The target is an Xre/MbcA/ParS-like antitoxin protein with a toxin-binding domain, from Marinobacter: MTETRATEELREWAIQEAIALFEGDEMAAMKWMRTAQRGLGNRPPQGLMSTPKGIEKVRTLIGRLEHGVIT

The starting binder is a 123-residue nanobody: QLQLQESGPGLVKPSETLSLTCTVSGGSVLEENYDWGWIRQPPGKGLEWIGDIDDEEHTNYNPSLENRVTISVDTSKNQFSLKLSSVTAADTAVYYCARWQHDPSSGGTDEVRGQGTLVTVSS

The predicted pose of the binder on its target:
Amino acid sequence: MTETRATEELREWAIQEAIALFEGDEMAAMKWMRTAQRGLGNRPPQGLMSTPKGIEKVRTLIGRLEHGVIT
Amino acid sequence: QLQLQESGPGLVKPSETLSLTCTVSGGSVLEENYDWGWIRQPPGKGLEWIGDIDDEEHTNYNPSLENRVTISVDTSKNQFSLKLSSVTAADTAVYYCARWQHDPSSGGTDEVRGQGTLVTVSS
């Protein structure tokens, strides 16, 4: 699987957004990234982030959680 | 009505490759906005997502398995498949094929799962 620089930069951006969601707690953010998320169909965010479409799904979920849309 | 049916050998020897096929009816593997893939549940444990493939054949794999997993699609048969290499007893599990649909309006993702097939890794 070949990764472009653009995809790597998007992934790094999503990781920073997750860290911000956890108020700078990198350990909590990385645990969240490895944990199956209901908003992603019980798939862990980390596993979906090898493609731009997967990164977009993760970023959309982070955005919803930032704005308190949990249900 | 969408149906997903797993098929393949129920017994695989250690170090060999586990190979399963999912036959899709009532839907198409070519449809946009769907991911097709595999989940497993080892005895007495929770569900573990293995990986998925989209309509453009881009794959996502569970990082813990990615060096042993290949997921592919056969559009002419409306099927997708799993190959998991170098299996050990730890790979004994019920394997489910699945479809995920991302709903951009709600941000949620719907999952549809097959009935599952037990694969035992044993000499």
């Amino acid at each position: 699987m070949t990764e472009t620089r653009a995809t790597e930069e998007l992934r790094e951006w999503a990781i920073q957004e997750a860290i911000a969601l956890f108020e700078g707690d990198e350990m909590a953010a990385m645990k969240w990234m490895r944990t199956a998320q209901r908003g992603l169909g019980n798939r862990p965010p980390q596993g979906l982030m090898s493609t731009p479409k997967g990164i977009e799904k993760v970023r959309t979920l982070i955005g919803r959680l930032e704005h308190g849309v949990i249900t | 009505q969408l149906q997903l049916q797993e098929s393949g050998p129920g017994l695989v020897k250690p170090s060999e490759t586990l190979s399963l096929t999912c036959t899709v009816s009532g839907g198409s593997v070519l449809e946009e906005n769907y991911d097709w893939g595999w989940i497993r549940q080892p005895p007495g444990k929770g569900l573990e997502w293995i990986g998925d493939i989209d309509d453009e054949e881009h794959t996502n794999y569970n990082p813990s398995l990615e060096n042993r997993v290949t997921i592919s699609v056969d559009t002419s048969k409306n099927q997708f498949s799993l190959k998991l290499s170098s299996v050990t007893a730890a790979d004994t599990a019920v394997y489910y094929c699945a479809r995920w649909q991302h709903d951009p309006s709600s941000g949620g993702t719907d999952e549809v799962r097959g009935q599952g097939t037990l694969v035992t890794v044993s000499s």

The site runs from the target's Gly39 to its Arg64, across loops and helices, and includes the positively charged Arg43, Lys53 and Lys57. The nanobody meets those charges with Asp35, Asp52 and Glu56, and lays framework Trp49 against target Arg43, Pro44, Gly47 and Leu48. Its third binding loop, CDR3, reaches both ends of the site. Residues are numbered sequentially along each chain, not by an antibody scheme.

All structures and binding outcomes here are computed predictions, and none comes from an experiment. Each mutant is built from the working design, the best so far, and compared with it.

Problem: What does W100D do in CDR3?

Solution: The mutant is predicted to bind far more weakly. Trp100 rests against target Gly41 and Arg43 and hydrogen-bonds to the Gly41 backbone. With aspartate there, no reliable binding arrangement emerges, perhaps because the broad ring helps seat the nanobody.

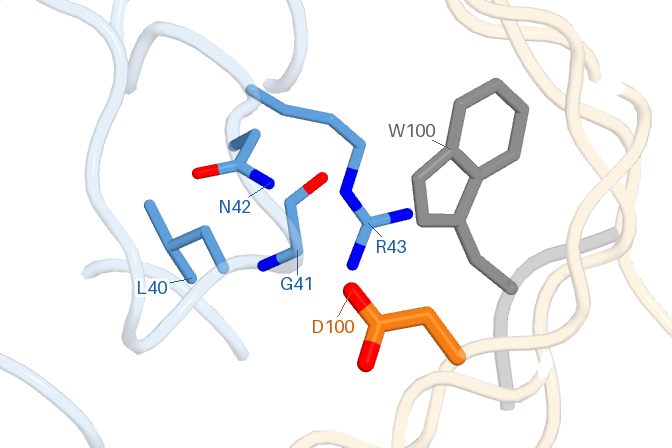
W100D, with the old side chain in gray, the new one in orange, and target Leu40, Gly41, Asn42 and Arg43 in blue. These views use one predicted model apiece and draw its polar contacts as dashes; the text goes by what most predictions agree on, which may be fewer bonds.

Problem: How does T109S, further along CDR3, fare?

Solution: Predicted binding is weaker. Thr109 touches target Leu40 and Gly41 and hydrogen-bonds to the backbone of Gly39. Serine keeps the hydroxyl but lacks the methyl group, so lost packing is a plausible cause, though the mutant cannot be placed with confidence.

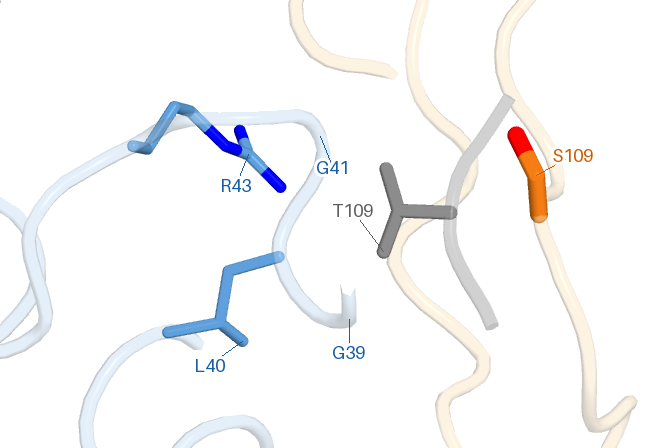
T109S beside target Gly39, Leu40, Gly41 and Arg43.

Problem: What about H102W in the same loop?

Solution: This mutant is predicted to bind more tightly and becomes the working design. Histidine touches only target Lys57, whereas tryptophan spreads across Glu56, Lys57 and Thr60 on the target's helix. That wider coverage seems to outweigh two losses: the salt bridge from binder Glu56 to target Lys53, and the hydrogen bond from binder Asn60 to target Ser50.

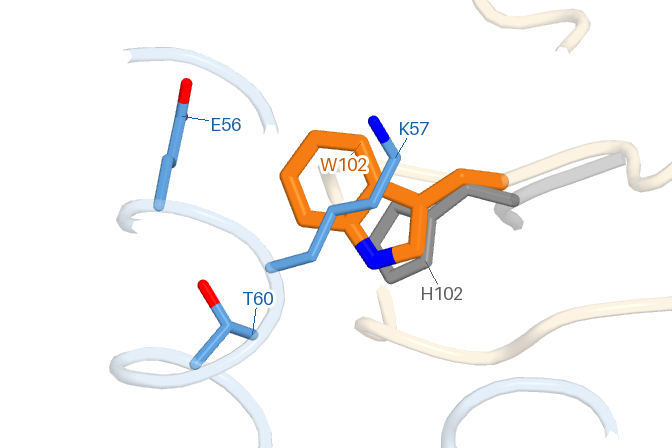
H102W with target Glu56, Lys57 and Thr60.

Problem: What happens when E32D in CDR1 is paired with G107Y in CDR3?

Solution: The pair is predicted to bind far more weakly. Either acid at position 32 only grazes target Lys53. The backbone hydrogen bond from Gly107 to target Arg64 disappears with tyrosine, and binder Trp102 loses touch with target Glu56. A bulky ring may distort CDR3, but the two changes are not separated here.

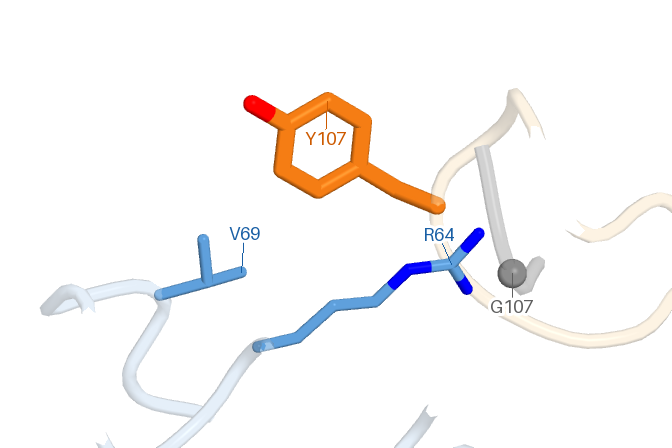
G107Y near target Arg64 and Val69, with the old binder laid onto the new pose.

Problem: How do D55T and Y61Q act together in CDR2?

Solution: They weaken predicted binding. Asp55 forms a salt bridge with target Lys53, while threonine makes no lasting contact. Position 61 brushes target Gly47 before and after. The missing charge pair is the likelier cause, although neither change is tried alone.

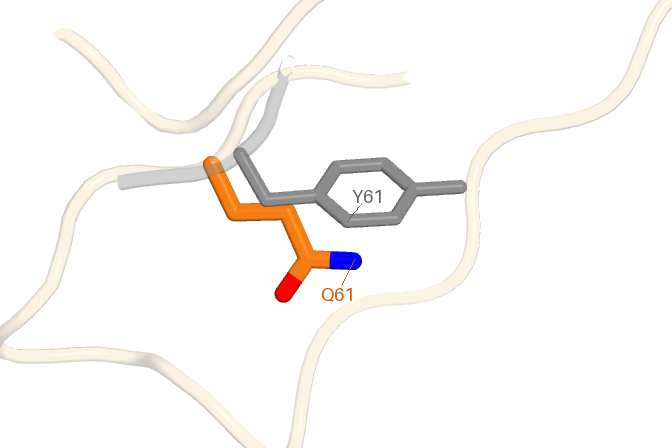
Y61Q, with no target residue near enough to draw.

Problem: What follows from combining D35F and N60L?

Solution: Much weaker binding is predicted, with no dependable model of the complex. Asp35 pairs with both Arg43 and Lys57 of the target, and Asn60 lies against target Leu48. Phenylalanine cannot balance those two positive charges, which may explain the drop, but the leucine could contribute too.

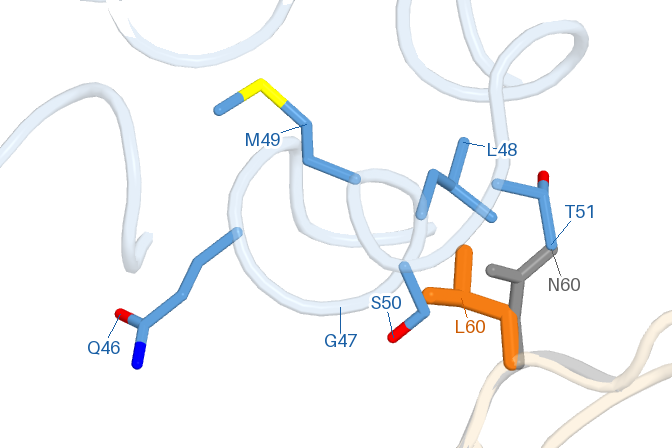
N60L near target Gln46 through Thr51, with the mutant laid onto the earlier design's pose.

Problem: Where do Y34D and G108S take the design?

Solution: The mutant is predicted to bind more tightly, and both changes are carried forward. The contacts do not explain why. Position 34 has no steady partner in either form, position 108 still only skims target Arg64, and binder Thr109 loses its contact with target Gly41.

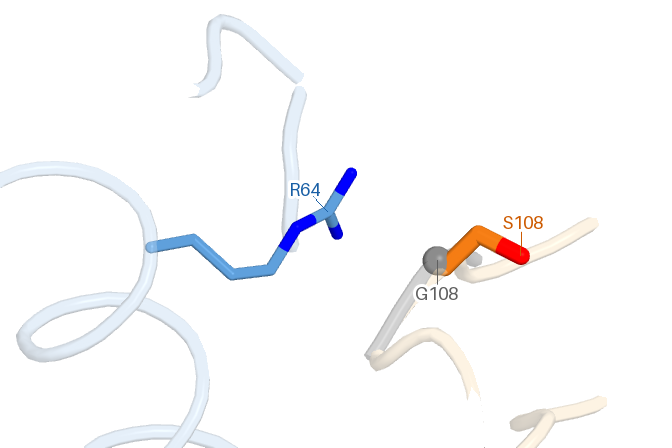
G108S beside target Arg64.

Problem: What does W102H, a return to histidine, do now?

Solution: Binding is predicted to weaken. The smaller ring keeps target Lys57 but gives up target Glu56 and Thr60, and binder Asn60 slips off target Gly47. This mirrors the earlier gain from tryptophan, which stays.

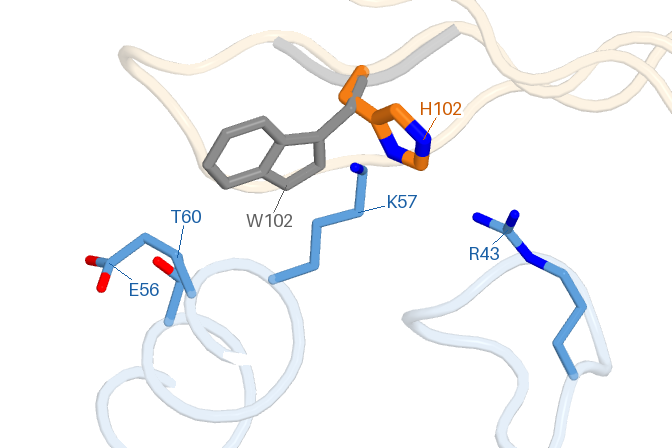
W102H with target Arg43, Glu56, Lys57 and Thr60.

Problem: How does the interface respond to S106D?

Solution: Predicted binding is about the same, so Ser106 remains. Both residues hydrogen-bond to target Arg64 through their backbone, which probably explains why the side chain matters little. The added negative charge forms no salt bridge.

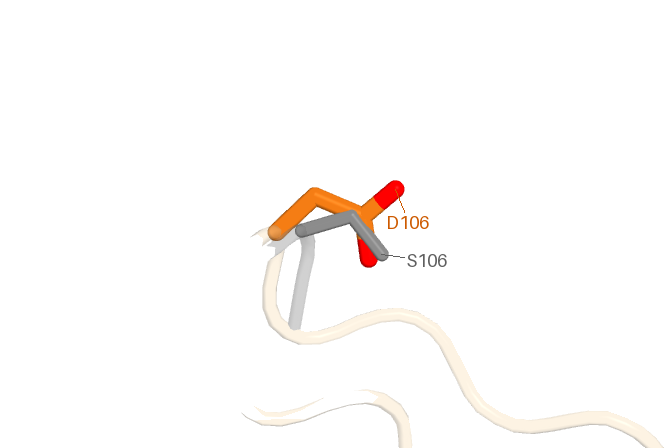
S106D, with no target residue close enough to be shown.

Problem: What is the effect of W102Q?

Solution: This mutant is predicted to bind more weakly. Like histidine, glutamine reaches only target Lys57, and binder Asn60 again loses target Gly47. Both results suggest that this stretch of helix suits a large, flat side chain.

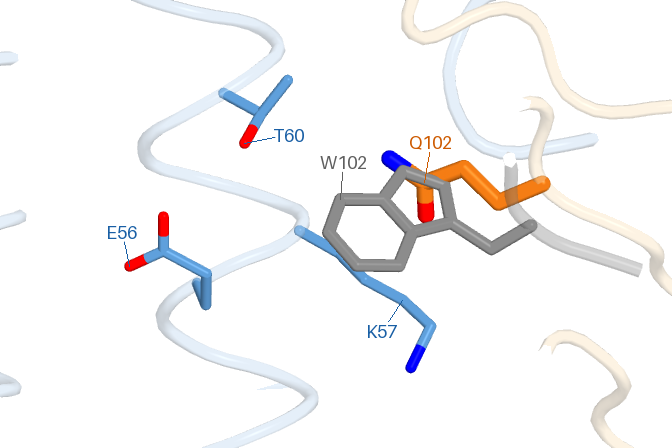
W102Q facing target Glu56, Lys57 and Thr60.

Problem: What comes of H58G in CDR2?

Solution: Tighter binding is predicted, and Gly58 joins the working design. Histidine leans on target Thr51, which glycine hardly touches, but binder Asn60 gains a hydrogen bond to that same threonine. Removing the ring may give the loop the room or flexibility to form it.

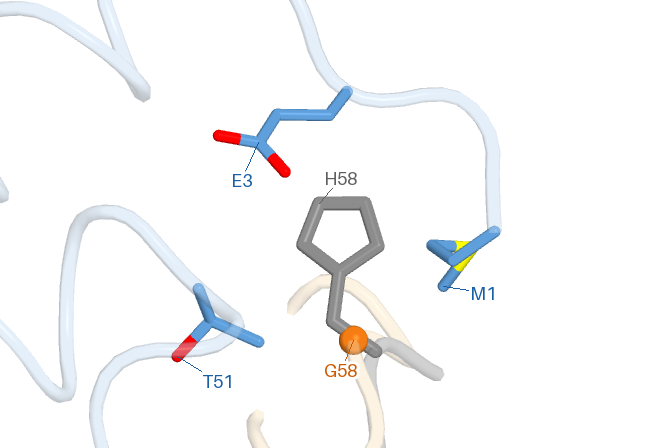
H58G with target Met1, Glu3 and Thr51.

Problem: How does the charge reversal E57R play out?

Solution: It leaves predicted binding essentially unchanged and is not kept. Neither side chain holds a steady contact with the target. Elsewhere, binder Asn33 and Asp54 gain hydrogen bonds to target Lys53 and Thr51 respectively, while binder Glu56 loses its salt bridge to Lys53. These shifts may cancel.

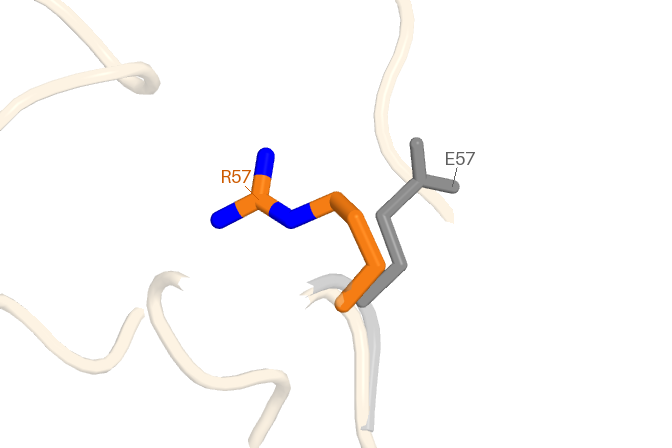
E57R, with no target residue within drawing distance.

Problem: What does W100D do in the current working design?

Solution: The mutant is again predicted to bind more weakly. Aspartate touches target Arg43 and forms a salt bridge with it, but loses tryptophan's packing and hydrogen bond at target Gly41. Binder Glu56, Gly107 and Thr109 also lose their polar links to target Lys53, Arg64 and Gly39. One new charge pair apparently cannot repay all that.

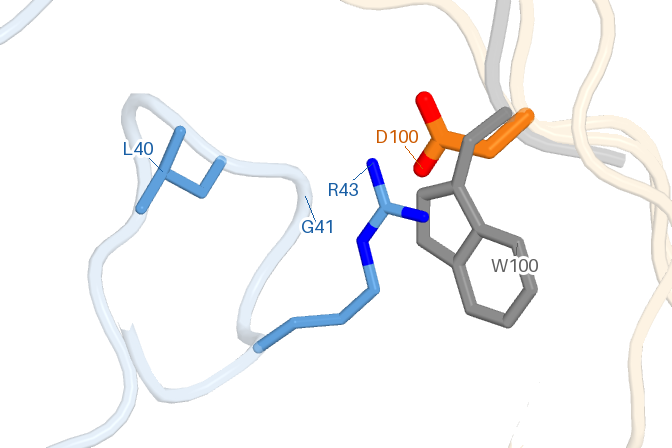
W100D beside target Leu40, Gly41 and Arg43.

Problem: How does G107Q compare?

Solution: Predicted binding weakens. Glutamine keeps the backbone hydrogen bond to target Arg64 and adds packing against Thr60 and Arg64, while binder Thr109 regains target Gly41. However, binder Trp102 loses target Glu56, as it does in the mutant containing G107Y. A side chain at 107 may nudge the tryptophan out of place.

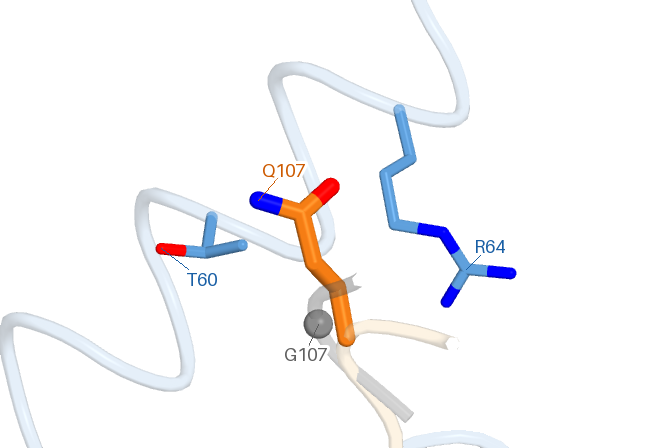
G107Q with target Thr60 and Arg64.

Problem: What do G58H and W100Y do in combination?

Solution: The combination is predicted to bind more weakly. Tyrosine still covers target Gly41 and Arg43 but lacks the hydrogen bond to Gly41. The restored histidine scarcely meets target Thr51, and binder Asn60 loses its hydrogen bonds to target Ser50 and Thr51. Given the earlier gain from H58G, undoing it probably accounts for at least part of the loss.

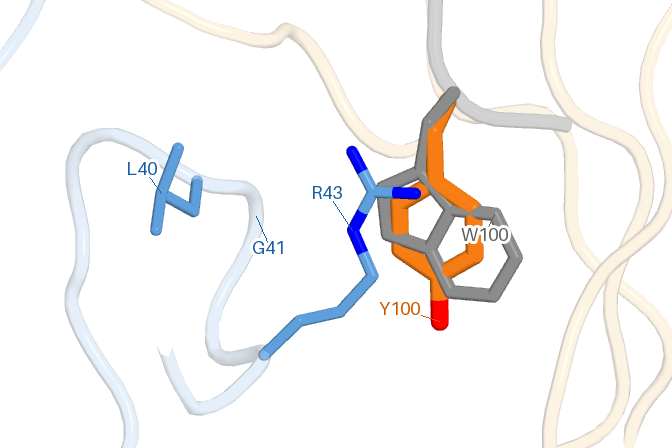
W100Y near target Leu40, Gly41 and Arg43.

Problem: What happens with T109V?

Solution: Predicted binding holds roughly level, and Thr109 stays. Valine keeps the contact with target Leu40 but cannot hydrogen-bond to target Gly39. Set beside the serine result, from an earlier design, this suggests that threonine's branched shape matters more than its hydroxyl.

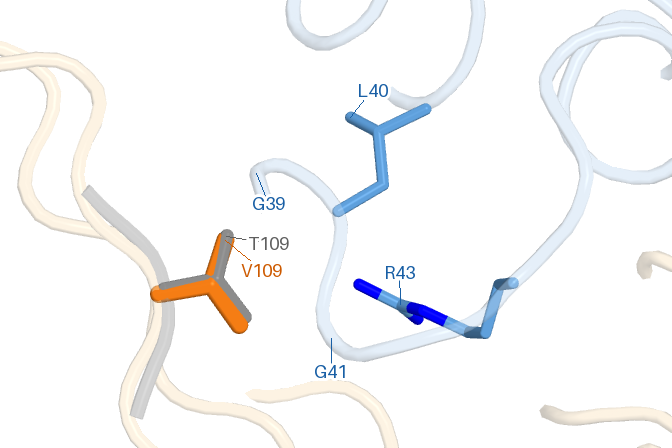
T109V among target Gly39, Leu40, Gly41 and Arg43.

Problem: And if W100Y and T109V are made together?

Solution: The mutant is predicted to bind about as tightly as the working design, which is retained. The hydrogen bonds to target Gly39 and Gly41 both go, yet packing against Leu40, Gly41 and Arg43 survives, and the backbone of binder Glu32 gains a hydrogen bond to target Lys53. Covering this target loop appears to count for more than bonding to it.

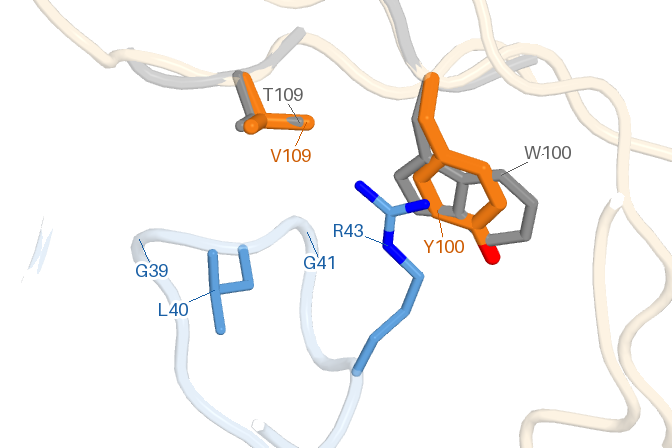
W100Y and T109V with target Gly39, Leu40, Gly41 and Arg43.

Problem: How does Y61H fare alongside W100D?

Solution: Weaker binding is predicted. Position 61 remains at the fringe of target Gly47, and Asp100 once more trades target Gly41 for a salt bridge with Arg43. Binder Asn33 and Pro63 pick up contacts, but binder Glu56 and Thr109 lose their polar links. Since W100D alone also does worse, it is the probable cause.

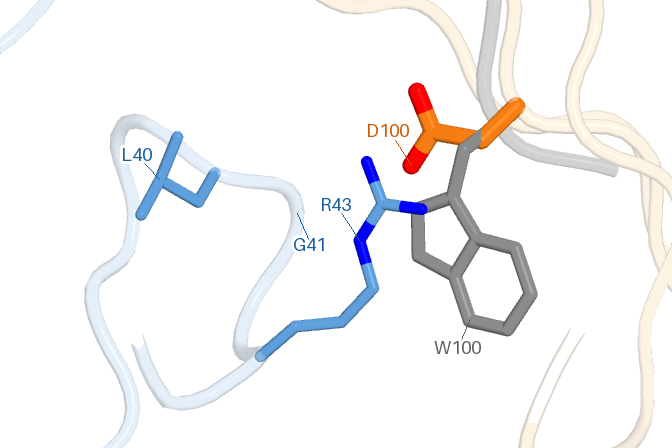
W100D next to target Leu40, Gly41 and Arg43.

Problem: What does E32Q do in CDR1?

Solution: There is little difference in predicted binding, so Glu32 is kept. Glutamate only grazes target Lys53, while glutamine reaches it with a backbone hydrogen bond. That bond may be too peripheral to matter.

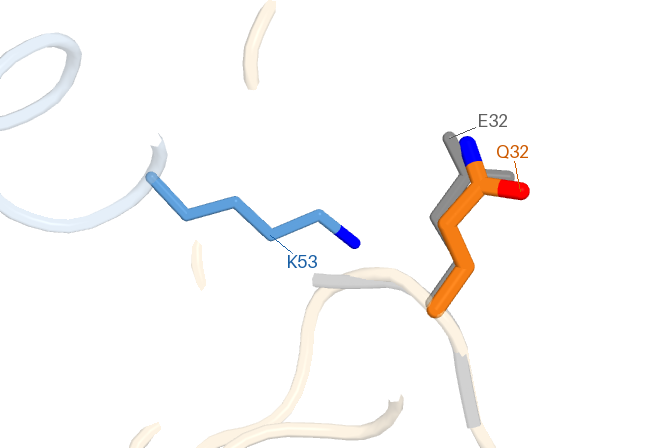
E32Q beside target Lys53.

The best design overall carries Y34D, H58G, H102W and G108S, and is predicted to bind far more tightly than the start, with a confidently modelled interface. Its sequence is: QLQLQESGPGLVKPSETLSLTCTVSGGSVLEENDDWGWIRQPPGKGLEWIGDIDDEEGTNYNPSLENRVTISVDTSKNQFSLKLSSVTAADTAVYYCARWQWDPSSGSTDEVRGQGTLVTVSS

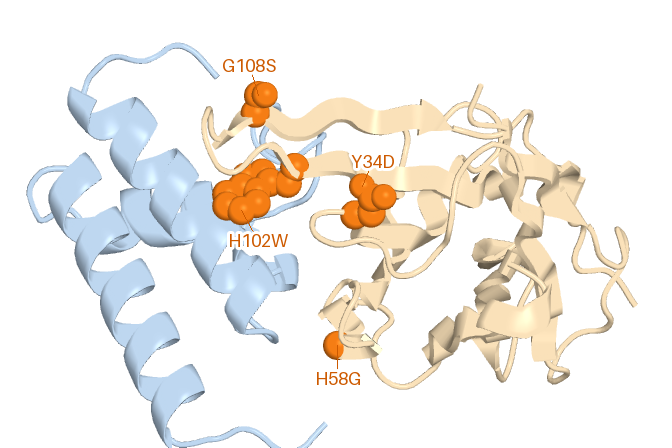
The final complex, with the target in pale blue, the binder in pale orange and the side chains that differ from the start as orange spheres.

Against this target, the predictions favor large aromatic side chains at two CDR3 positions. Trp102 spans target Glu56, Lys57 and Thr60, where histidine and glutamine fall short. Trp100 covers target Gly41 and Arg43, where tyrosine seems tolerable but aspartate does worse even when it forms a salt bridge. Position 109 suits a small branched residue, threonine or valine, against target Leu40.

Around these, binder Asp35, Asp52, Asp55 and Glu56 match target Arg43, Lys53 and Lys57, although the evidence for keeping Asp35 and Asp55 comes only from paired changes. Binder Asp52, Glu56 and the well-packed Trp49 are never varied. Glycine is favored at binder position 58, apparently by letting Asn60 bond to target Thr51, and Asp34 and Ser108 are favored as a pair for reasons the contacts leave open.

The predictions argue against shrinking the aromatics to small polar residues, using serine at 109, removing acids that form salt bridges, or putting a bulky side chain on Gly107, whose backbone already reaches target Arg64.